Client: The target is a YbjN domain-containing protein.

Target sequence: MSKLDPFLEHLRFLGYEVQPDEQYVRAYHPTRWNLLVREFRGGVLFTTFLGGSAYAKQHPEAYLALINALNRGATVARFYADKDNDLVMEAYWPGPYDRESFAQFMDLWDEDTREHLVQQRDAPRFFE

Starting nanobody, numbered sequentially along its chain: QVQLQESGGGLVQAGGSLRLSCAASGTLARFDYVGWYRQAPGKERELVAGINAIGLTSYADSVKSRFTISRDNAKNTVYLQMNSLKPEDTAVYYCAASENLARRGLYWGQGTQVTVSS

Predicted complex (target, then binder):
């Protein structure tokens, strides 16, 4: 938890409510994606999920094409469907905390995971 | 413990309007998805409208253009505005929500009856 502390403080500054758990920290926000935050391989892993719809299960090729487009456009995030067909969105921060770089990372994360997602014409069909 | 409470149901004439409300016992921000579902007697529960944490909305074809889902985080409430109601819209309407970080199924409300008379 000590390695996470400056990241968590920055998230609180952005308006997140931070709640530690056994293996990770949950961070909640009224207008940004909620986040799981955990130490991973000496750095910090940020993860969120978006539920896959029945349409996504019925149209796997179209769903994968959407996910490919998100990855192609992304700067810091990666996207994949898990075994339950939910979209996993995550990004890894490998080094120590730096205020200015982390602020830029969070802006790029929001662009990758929210702005680019809403730009996809068929996005509402695939997600719940 | 999460609790969802629907309100706003009732009896209305065909062509009329109703607004359903879903109030959450905790902060609404914990839920990445909130949906309205309905179940008529003898039928399976079906999705009517959904809204996720970033405002993406979806609608069943049968209600598209007539129903509008919206989310007011300040009031901790999700709404379903139902216009141009038809007798076929008669059902118990349920609010349901999921918490994305818990990766669990939907939390359900107890339901509110909507009856549209001809």
């Amino acid at each position: 938890m000590s390695k996470l502390d400056p990241f968590l403080e920055h998230l609180r500054f952005l308006g997140y409510e931070v709640q530690p758990d056994e293996q990770y920290v949950r961070a909640y926000h009224p207008t940004r994606w909620n986040l799981l935050v955990r130490e991973f391989r000496g750095g910090v892993l940020f993860t969120t999920f978006l539920g896959g719809s029945a349409y996504a299960k019925q149209h796997p090729e179209a769903y994968l094409a959407l996910i490919n487009a998100l990855n192609r456009g992304a700067t810091v995030a990666r996207f994949y469907a898990d075994k339950d067909n939910d979209l996993v969105m995550e990004a890894y921060w490998p080094g120590p905390y730096d205020r200015e770089s982390f602020a830029q990372f969070m802006d790029l994360w929001d662009e990758d995971t929210r702005e680019h997602l809403v730009q996809q014409r068929d996005a509402p069909r695939f997600f719940e | 413990q999460v609790q969802l409470q629907e309100s706003g149901g009732g009896l209305v004439q065909a062509g009329g309007s109703l607004r359903l409300s879903c109030a959450a016992s905790g902060t609404l921000a914990r839920f990445d998805y909130v949906g309205w579902y309905r179940q008529a007697p003898g039928k399976e529960r079906e999705l009517v409208a959904g809204i996720n944490a970033i405002g993406l909305t979806s609608y069943a074809d049968s209600v598209k253009s007539r129903f509008t889902i919206s989310r007011d985080n300040a009031k901790n409430t999700v709404y379903l505005q139902m216009n141009s109601l038809k007798p076929e819209d008669t059902a118990v309407y349920y609010c349901a929500a999921s918490e994305n970080l818990a990766r669990r199924g939907l939390y359900w409300g107890q339901g509110t009856q909507v009856t549209v008379s001809s």

Consultant: All structures and binding outcomes here are computed predictions, untested by experiment.

Client: Round one makes the binder substitutions L56->H/S58->W. Which binds more strongly, the variant or the starting template?

Consultant: The template is predicted to bind more strongly. Its CDR2 residue L56 grazes target V118 and A123, while its S58 brushes target P124. The variant has no reliable placement. A more polar histidine and a bulky tryptophan may suit this nonpolar patch poorly, but their effects cannot be separated.

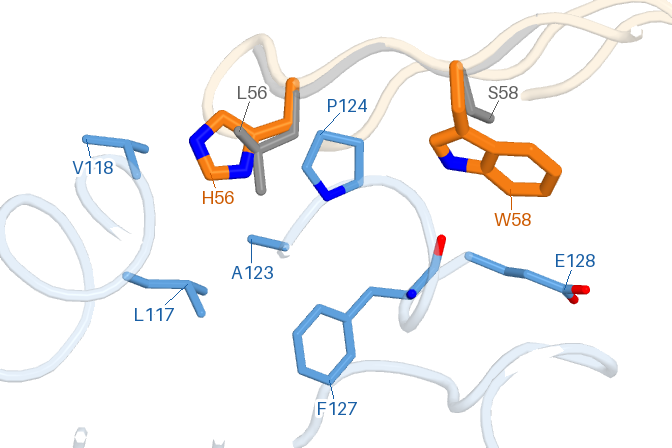
L56->H/S58->W laid onto the template's pose near target V118, A123 and P124, with old side chains gray, new ones orange and target residues blue. Each close-up shows one of several predicted models, with close polar atoms joined by dashes; the description keeps to bonds found in a majority of the models.

Client: What is the verdict on R30->S: tighter, looser or the same?

Consultant: Looser, by prediction. In CDR1, R30 lies against target Y28, and with serine the binder's position becomes uncertain. Arginine's long side chain probably covers the aromatic ring in a way that serine cannot.

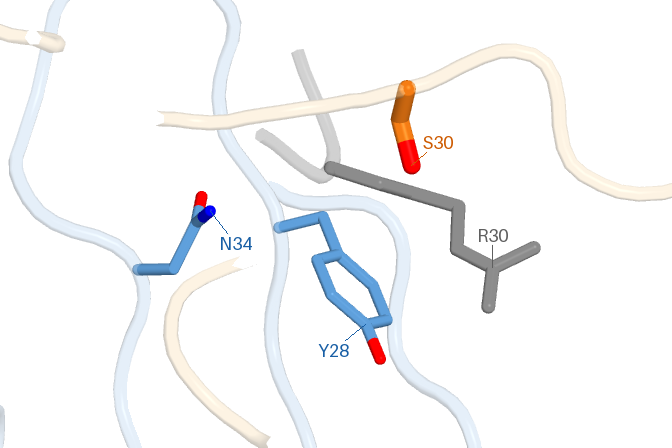
R30->S laid onto the template's pose, beside target Y28 and N34.

Client: Is binding up, down or flat after S98->K?

Consultant: Up, in the model. S98 in CDR3 has no lasting target contact, whereas lysine just reaches target D86. Binder I54 also gains contact with target L117. A positive charge near the aspartate plausibly helps, although the direct contact is faint. K98 joins the template.

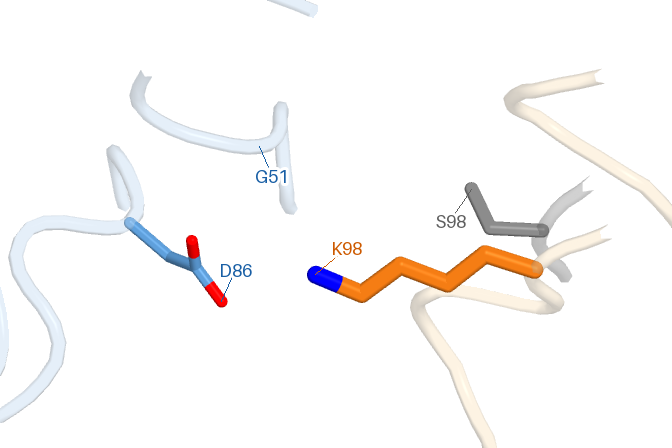
S98->K with target G51 and D86.

Client: True or false: I54->Y/R103->V costs the binder some binding.

Consultant: True, and the predicted loss is large. I54 in CDR2 nestles against target W33 and L117. R103 in CDR3 rests on target F49 and forms salt bridges with target D82 and D86. The variant cannot be placed with confidence. Tyrosine may crowd the hydrophobic patch, and valine lacks arginine's reach and charge, but this round cannot apportion the blame.

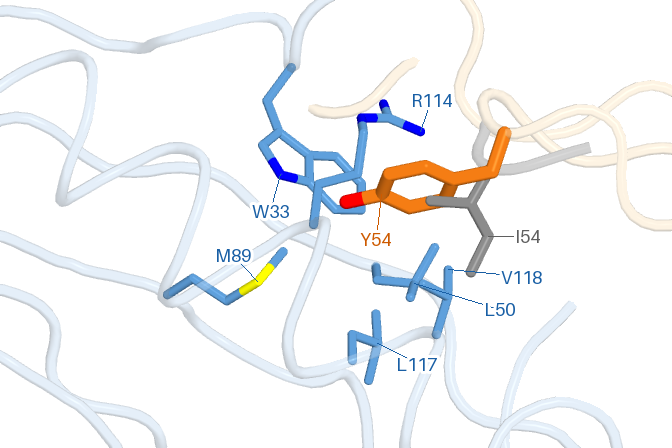
I54->Y laid onto the template's pose, among target W33, L50, R114 and L117.

Client: How does E99->K rank against the template?

Consultant: The template has the stronger predicted binding. E99 in CDR3 touches target Y28 and hydrogen-bonds to it, while lysine finds no steady partner. The pose shifts: binder R30 pairs with target E17, binder N52 meets target W33, and binder I54 trades target L117 for R32. These contacts apparently fail to make up for losing a hydrogen-bond acceptor beside the tyrosine.

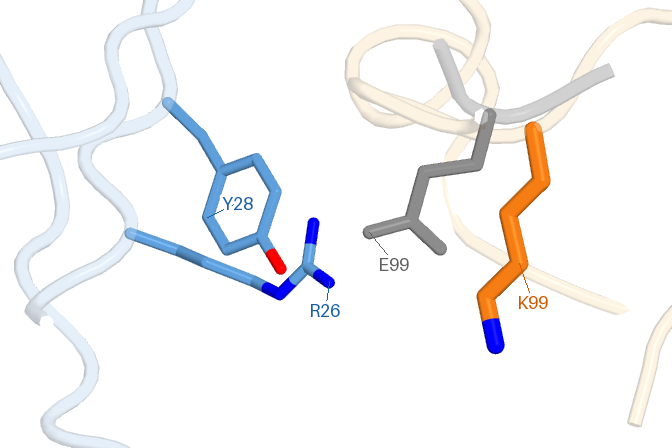
E99->K with target R26 and Y28.

Client: Tighter, looser or the same with N100->Q/L101->G?

Consultant: Looser is the prediction. In CDR3, N100 hydrogen-bonds to the backbone of target F49, and L101 sits against target R26, N34, L35, L36 and F49. Glutamine takes over part of leucine's site, with hydrogen bonds to target R26 and N34, while glycine only skims the surface. Packing also disappears between binder I54 and target L117, and between binder E99 and target Y28. Leucine's nonpolar bulk may be hard to replace, though neither substitution is isolated.

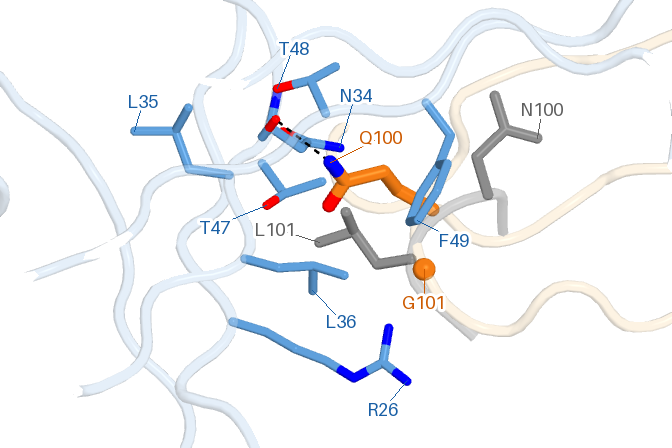
N100->Q/L101->G with target R26, N34, L35, L36 and F49.

Client: Does L56->M send binding up, down or nowhere?

Consultant: Predicted binding goes up. In this template, binder L56 leans on target P124; methionine extends that contact to A123 and F127. Binder L101 also picks up target Y28. The longer, unbranched side chain probably follows this nonpolar surface more closely. M56 is carried forward alongside K98.

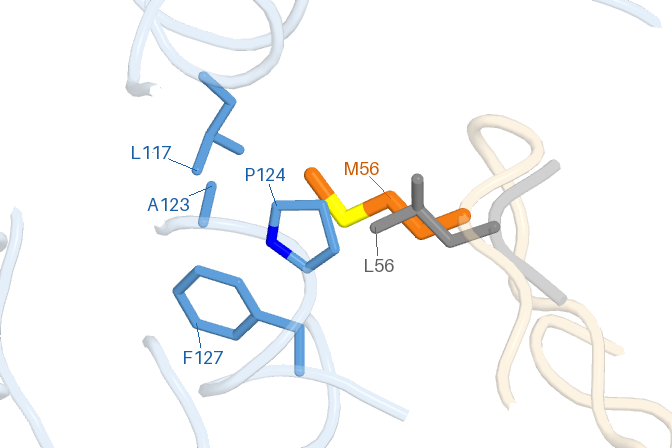
L56->M with target L117, A123, P124 and F127.

Client: True or false: E99->F/R103->L weakens binding.

Consultant: True, modelled binding falls sharply. Binder E99 hydrogen-bonds to target Y28, and binder R103 now pairs with target D82, D84 and D86 while lying on F49. With both replaced, no dependable pose emerges. Neither hydrophobic side chain can supply those polar interactions, which may explain the combined loss.

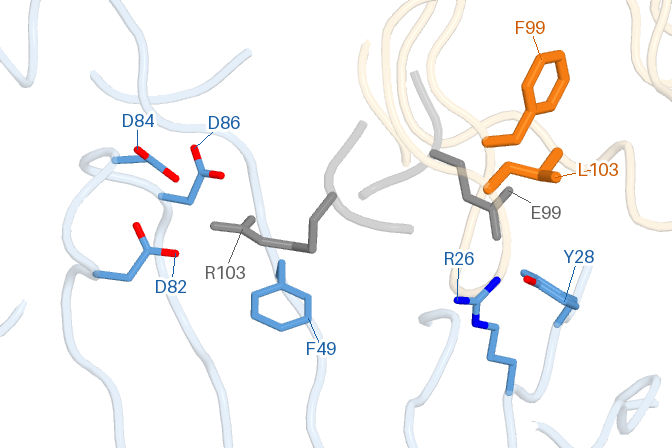
E99->F/R103->L laid onto the template's pose, near target Y28, F49, D82, D84 and D86.

Client: Which binds more strongly, R103->S or the template?

Consultant: The template, by a wide predicted margin. Serine keeps none of arginine's contacts with target F49 or the aspartates, and binder E99 loses its hydrogen bond to target Y28. This single substitution shows that position 103 matters in itself. Serine is probably too short to anchor the loop.

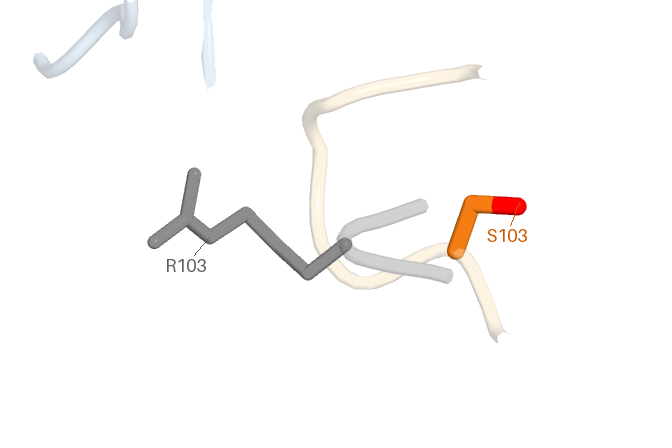
R103->S with the old binder laid onto the new pose, and no target residue near enough to draw.

Client: What is your verdict on A29->G/N100->D?

Consultant: Much looser, as modelled. A29 in CDR1 fits against target P30 and makes a backbone hydrogen bond to target N34; glycine merely brushes target Y28. At binder position 100, aspartate bonds to target N34 instead of the F49 backbone. Glycine may loosen CDR1, and aspartate lacks asparagine's side-chain hydrogen-bond donor, so either could contribute.

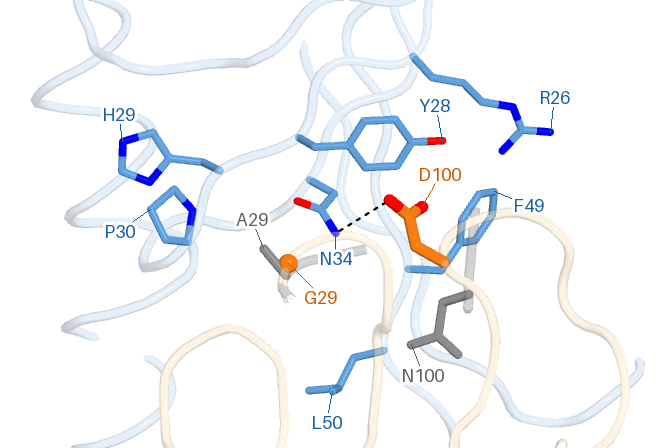
A29->G/N100->D with target Y28, P30, N34 and F49.

Client: Up, down or flat after Y33->R?

Consultant: Down, according to the prediction. Y33 in CDR1 lies against target E128, and arginine keeps that contact while adding a salt bridge. However, binder N52, N73 and L101 lose their packing against target E128, P30 and L36, respectively. The new charge pair seems to come at the expense of fit elsewhere.

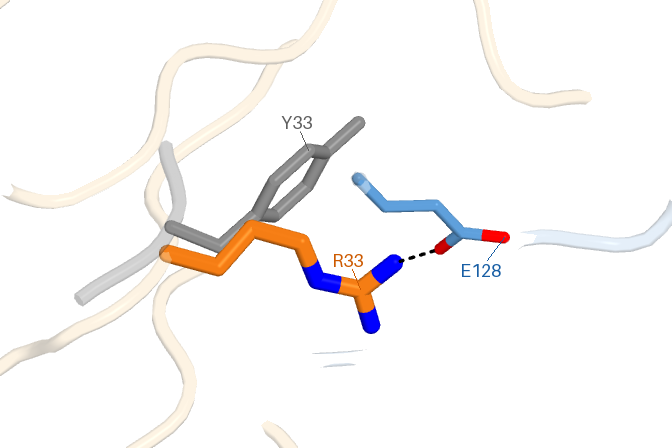
Y33->R with target E128.

Client: True or false: A29->G/M56->L gives up some binding.

Consultant: True, binding is predicted to drop. Glycine again loses target P30 and N34, and leucine holds target A123 without P124 or F127. CDR1 rearranges, with binder L28 meeting target Q19 and Y28, and binder R30 moving from target Y28 to P30. Undoing the earlier methionine gain probably contributes, so glycine's share remains uncertain.

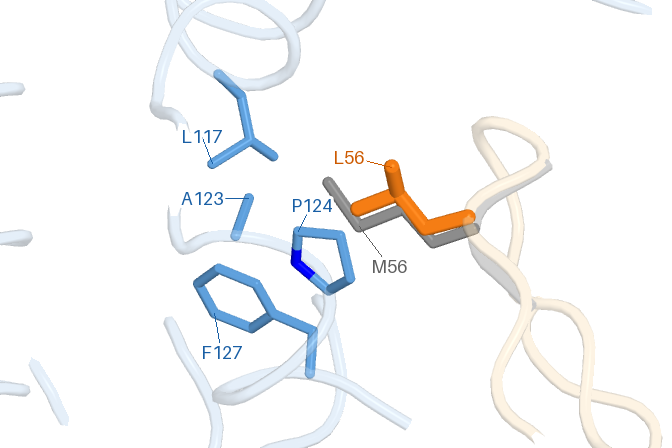
M56->L with target L117, A123, P124 and F127.

Client: Rank R103->H against the template: which is stronger?

Consultant: Neither; their predicted binding looks equivalent. Histidine gives up the salt bridges to target D82, D84 and D86 but stays against F49, and binder M56 gains target L117. This suggests that a flat group lying on the phenylalanine, which both histidine and arginine offer, matters more than the salt bridges. The template keeps R103.

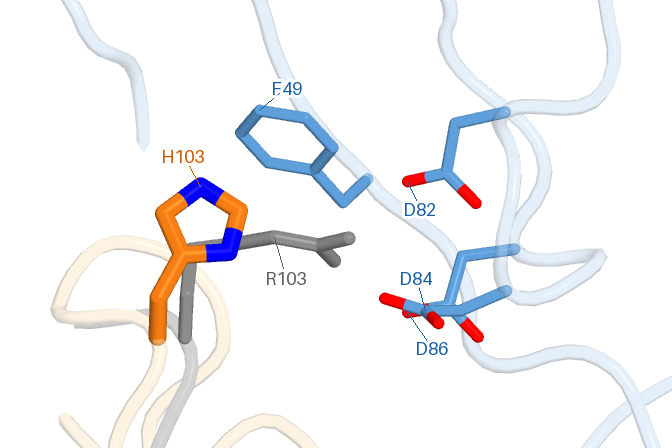
R103->H with target F49, D82, D84 and D86.

Client: And R103->I: tighter, looser or the same?

Consultant: Far looser, in the prediction. Isoleucine holds neither target F49 nor the aspartates. Binder R30 gains a backbone hydrogen bond to target N34 and binder M56 reaches target L117, without rescuing the design. Hydrophobicity alone seems insufficient here, perhaps because a branched side chain cannot meet the ring as a planar one does.

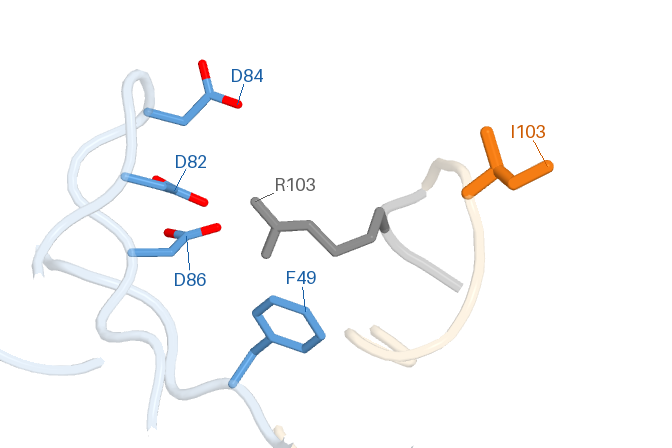
R103->I with target F49, D82, D84 and D86.

Client: Which way does binding move with L101->F/R103->T?

Consultant: Steeply down, as computed. Phenylalanine covers much of leucine's site, including target N34, L35, L36 and F49, but threonine manages only a glancing contact with target D86. Binder E99 lets go of target Y28, and binder M56 of target F127. The serine and isoleucine results make threonine the likelier cause, leaving phenylalanine's own effect unknown.

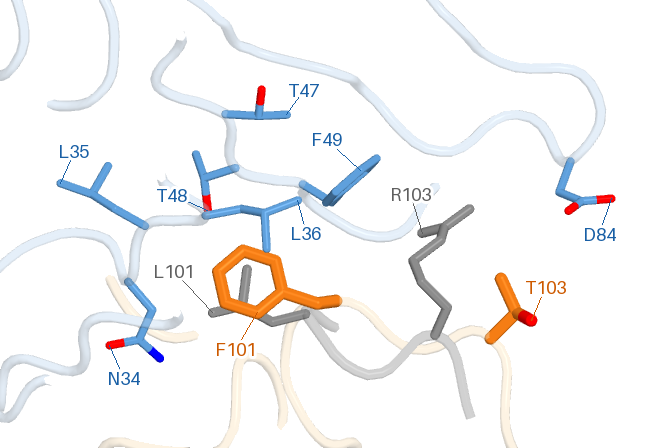
L101->F/R103->T with target N34, L35, L36, F49 and D84.

Client: True or false: E99->D costs some binding.

Consultant: False; binding is expected to stay about the same. Like glutamate, aspartate touches target Y28 and hydrogen-bonds to it, although the binder's framework residue N73 loses its packing against target P30. A carboxylate at either length appears to serve. The template keeps E99.

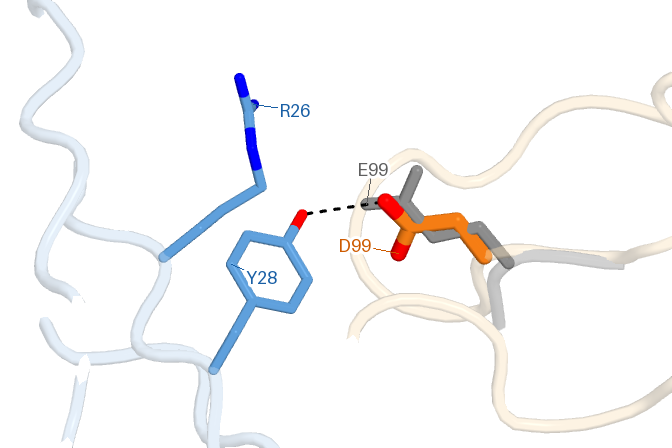
E99->D with target R26 and Y28.

Client: Which binds more strongly, T27->H/N52->F or the template?

Consultant: The variant is predicted to be far stronger. T27 in CDR1 only grazes target E17, and histidine has no stable contact. N52 in CDR2 touches target L50 and E128, bonding to the latter's backbone. Phenylalanine sacrifices that bond but spans target W33, L50, F127 and E128. Binder I54 gains target R32, binder M56 exchanges target A123 and F127 for V118, and binder E99 loses its packing against target Y28. Filling the aromatic patch probably drives the gain, though the substitutions are not tested separately. Both are kept.

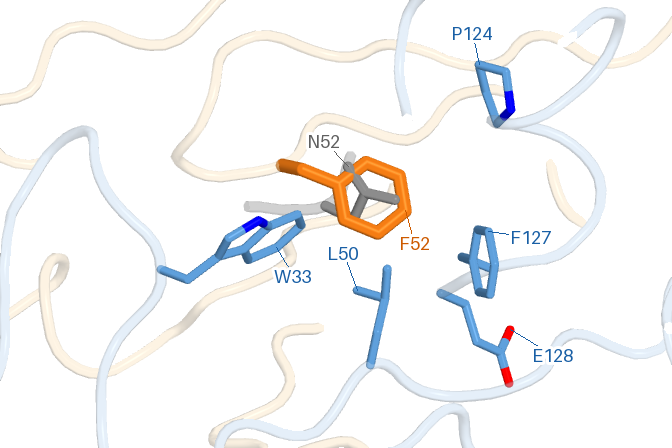
N52->F with target W33, L50, P124, F127 and E128.

Client: Which design is best overall?

Consultant: The one carrying T27->H/N52->F/L56->M/S98->K. Its predicted binding is far better than the starting design's, and its interface is modelled with confidence.

Its sequence: QVQLQESGGGLVQAGGSLRLSCAASGHLARFDYVGWYRQAPGKERELVAGIFAIGMTSYADSVKSRFTISRDNAKNTVYLQMNSLKPEDTAVYYCAAKENLARRGLYWGQGTQVTVSS

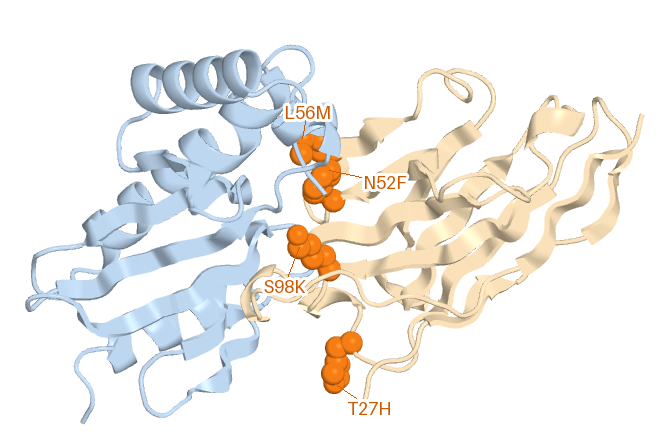
The whole final complex, with the target pale blue, the binder pale orange and side chains that differ from the start as orange spheres.

Client: What does this target want from a binder?

Consultant: In CDR2, the predictions favor hydrophobic coverage: apparently an aromatic ring at 52 against target W33, L50 and F127, with isoleucine at 54 beside target W33 and flexible methionine at 56 near target P124.

In CDR3, they favor lysine at 98, a carboxylate at 99 for target Y28, and arginine or histidine at 103 against target F49. They also support keeping binder N100 for its bond to the target backbone and binder L101 for its nonpolar bulk, although that evidence comes from paired substitutions. In CDR1, they favor keeping R30, Y33 and probably A29, which meet target Y28, E128 and P30, respectively.

Above all, the predictions argue against small or branched aliphatic side chains at binder position 103. They also disfavor reversing the charge at 99, shortening 30 to serine, and adding a salt bridge at the cost of the surrounding packing.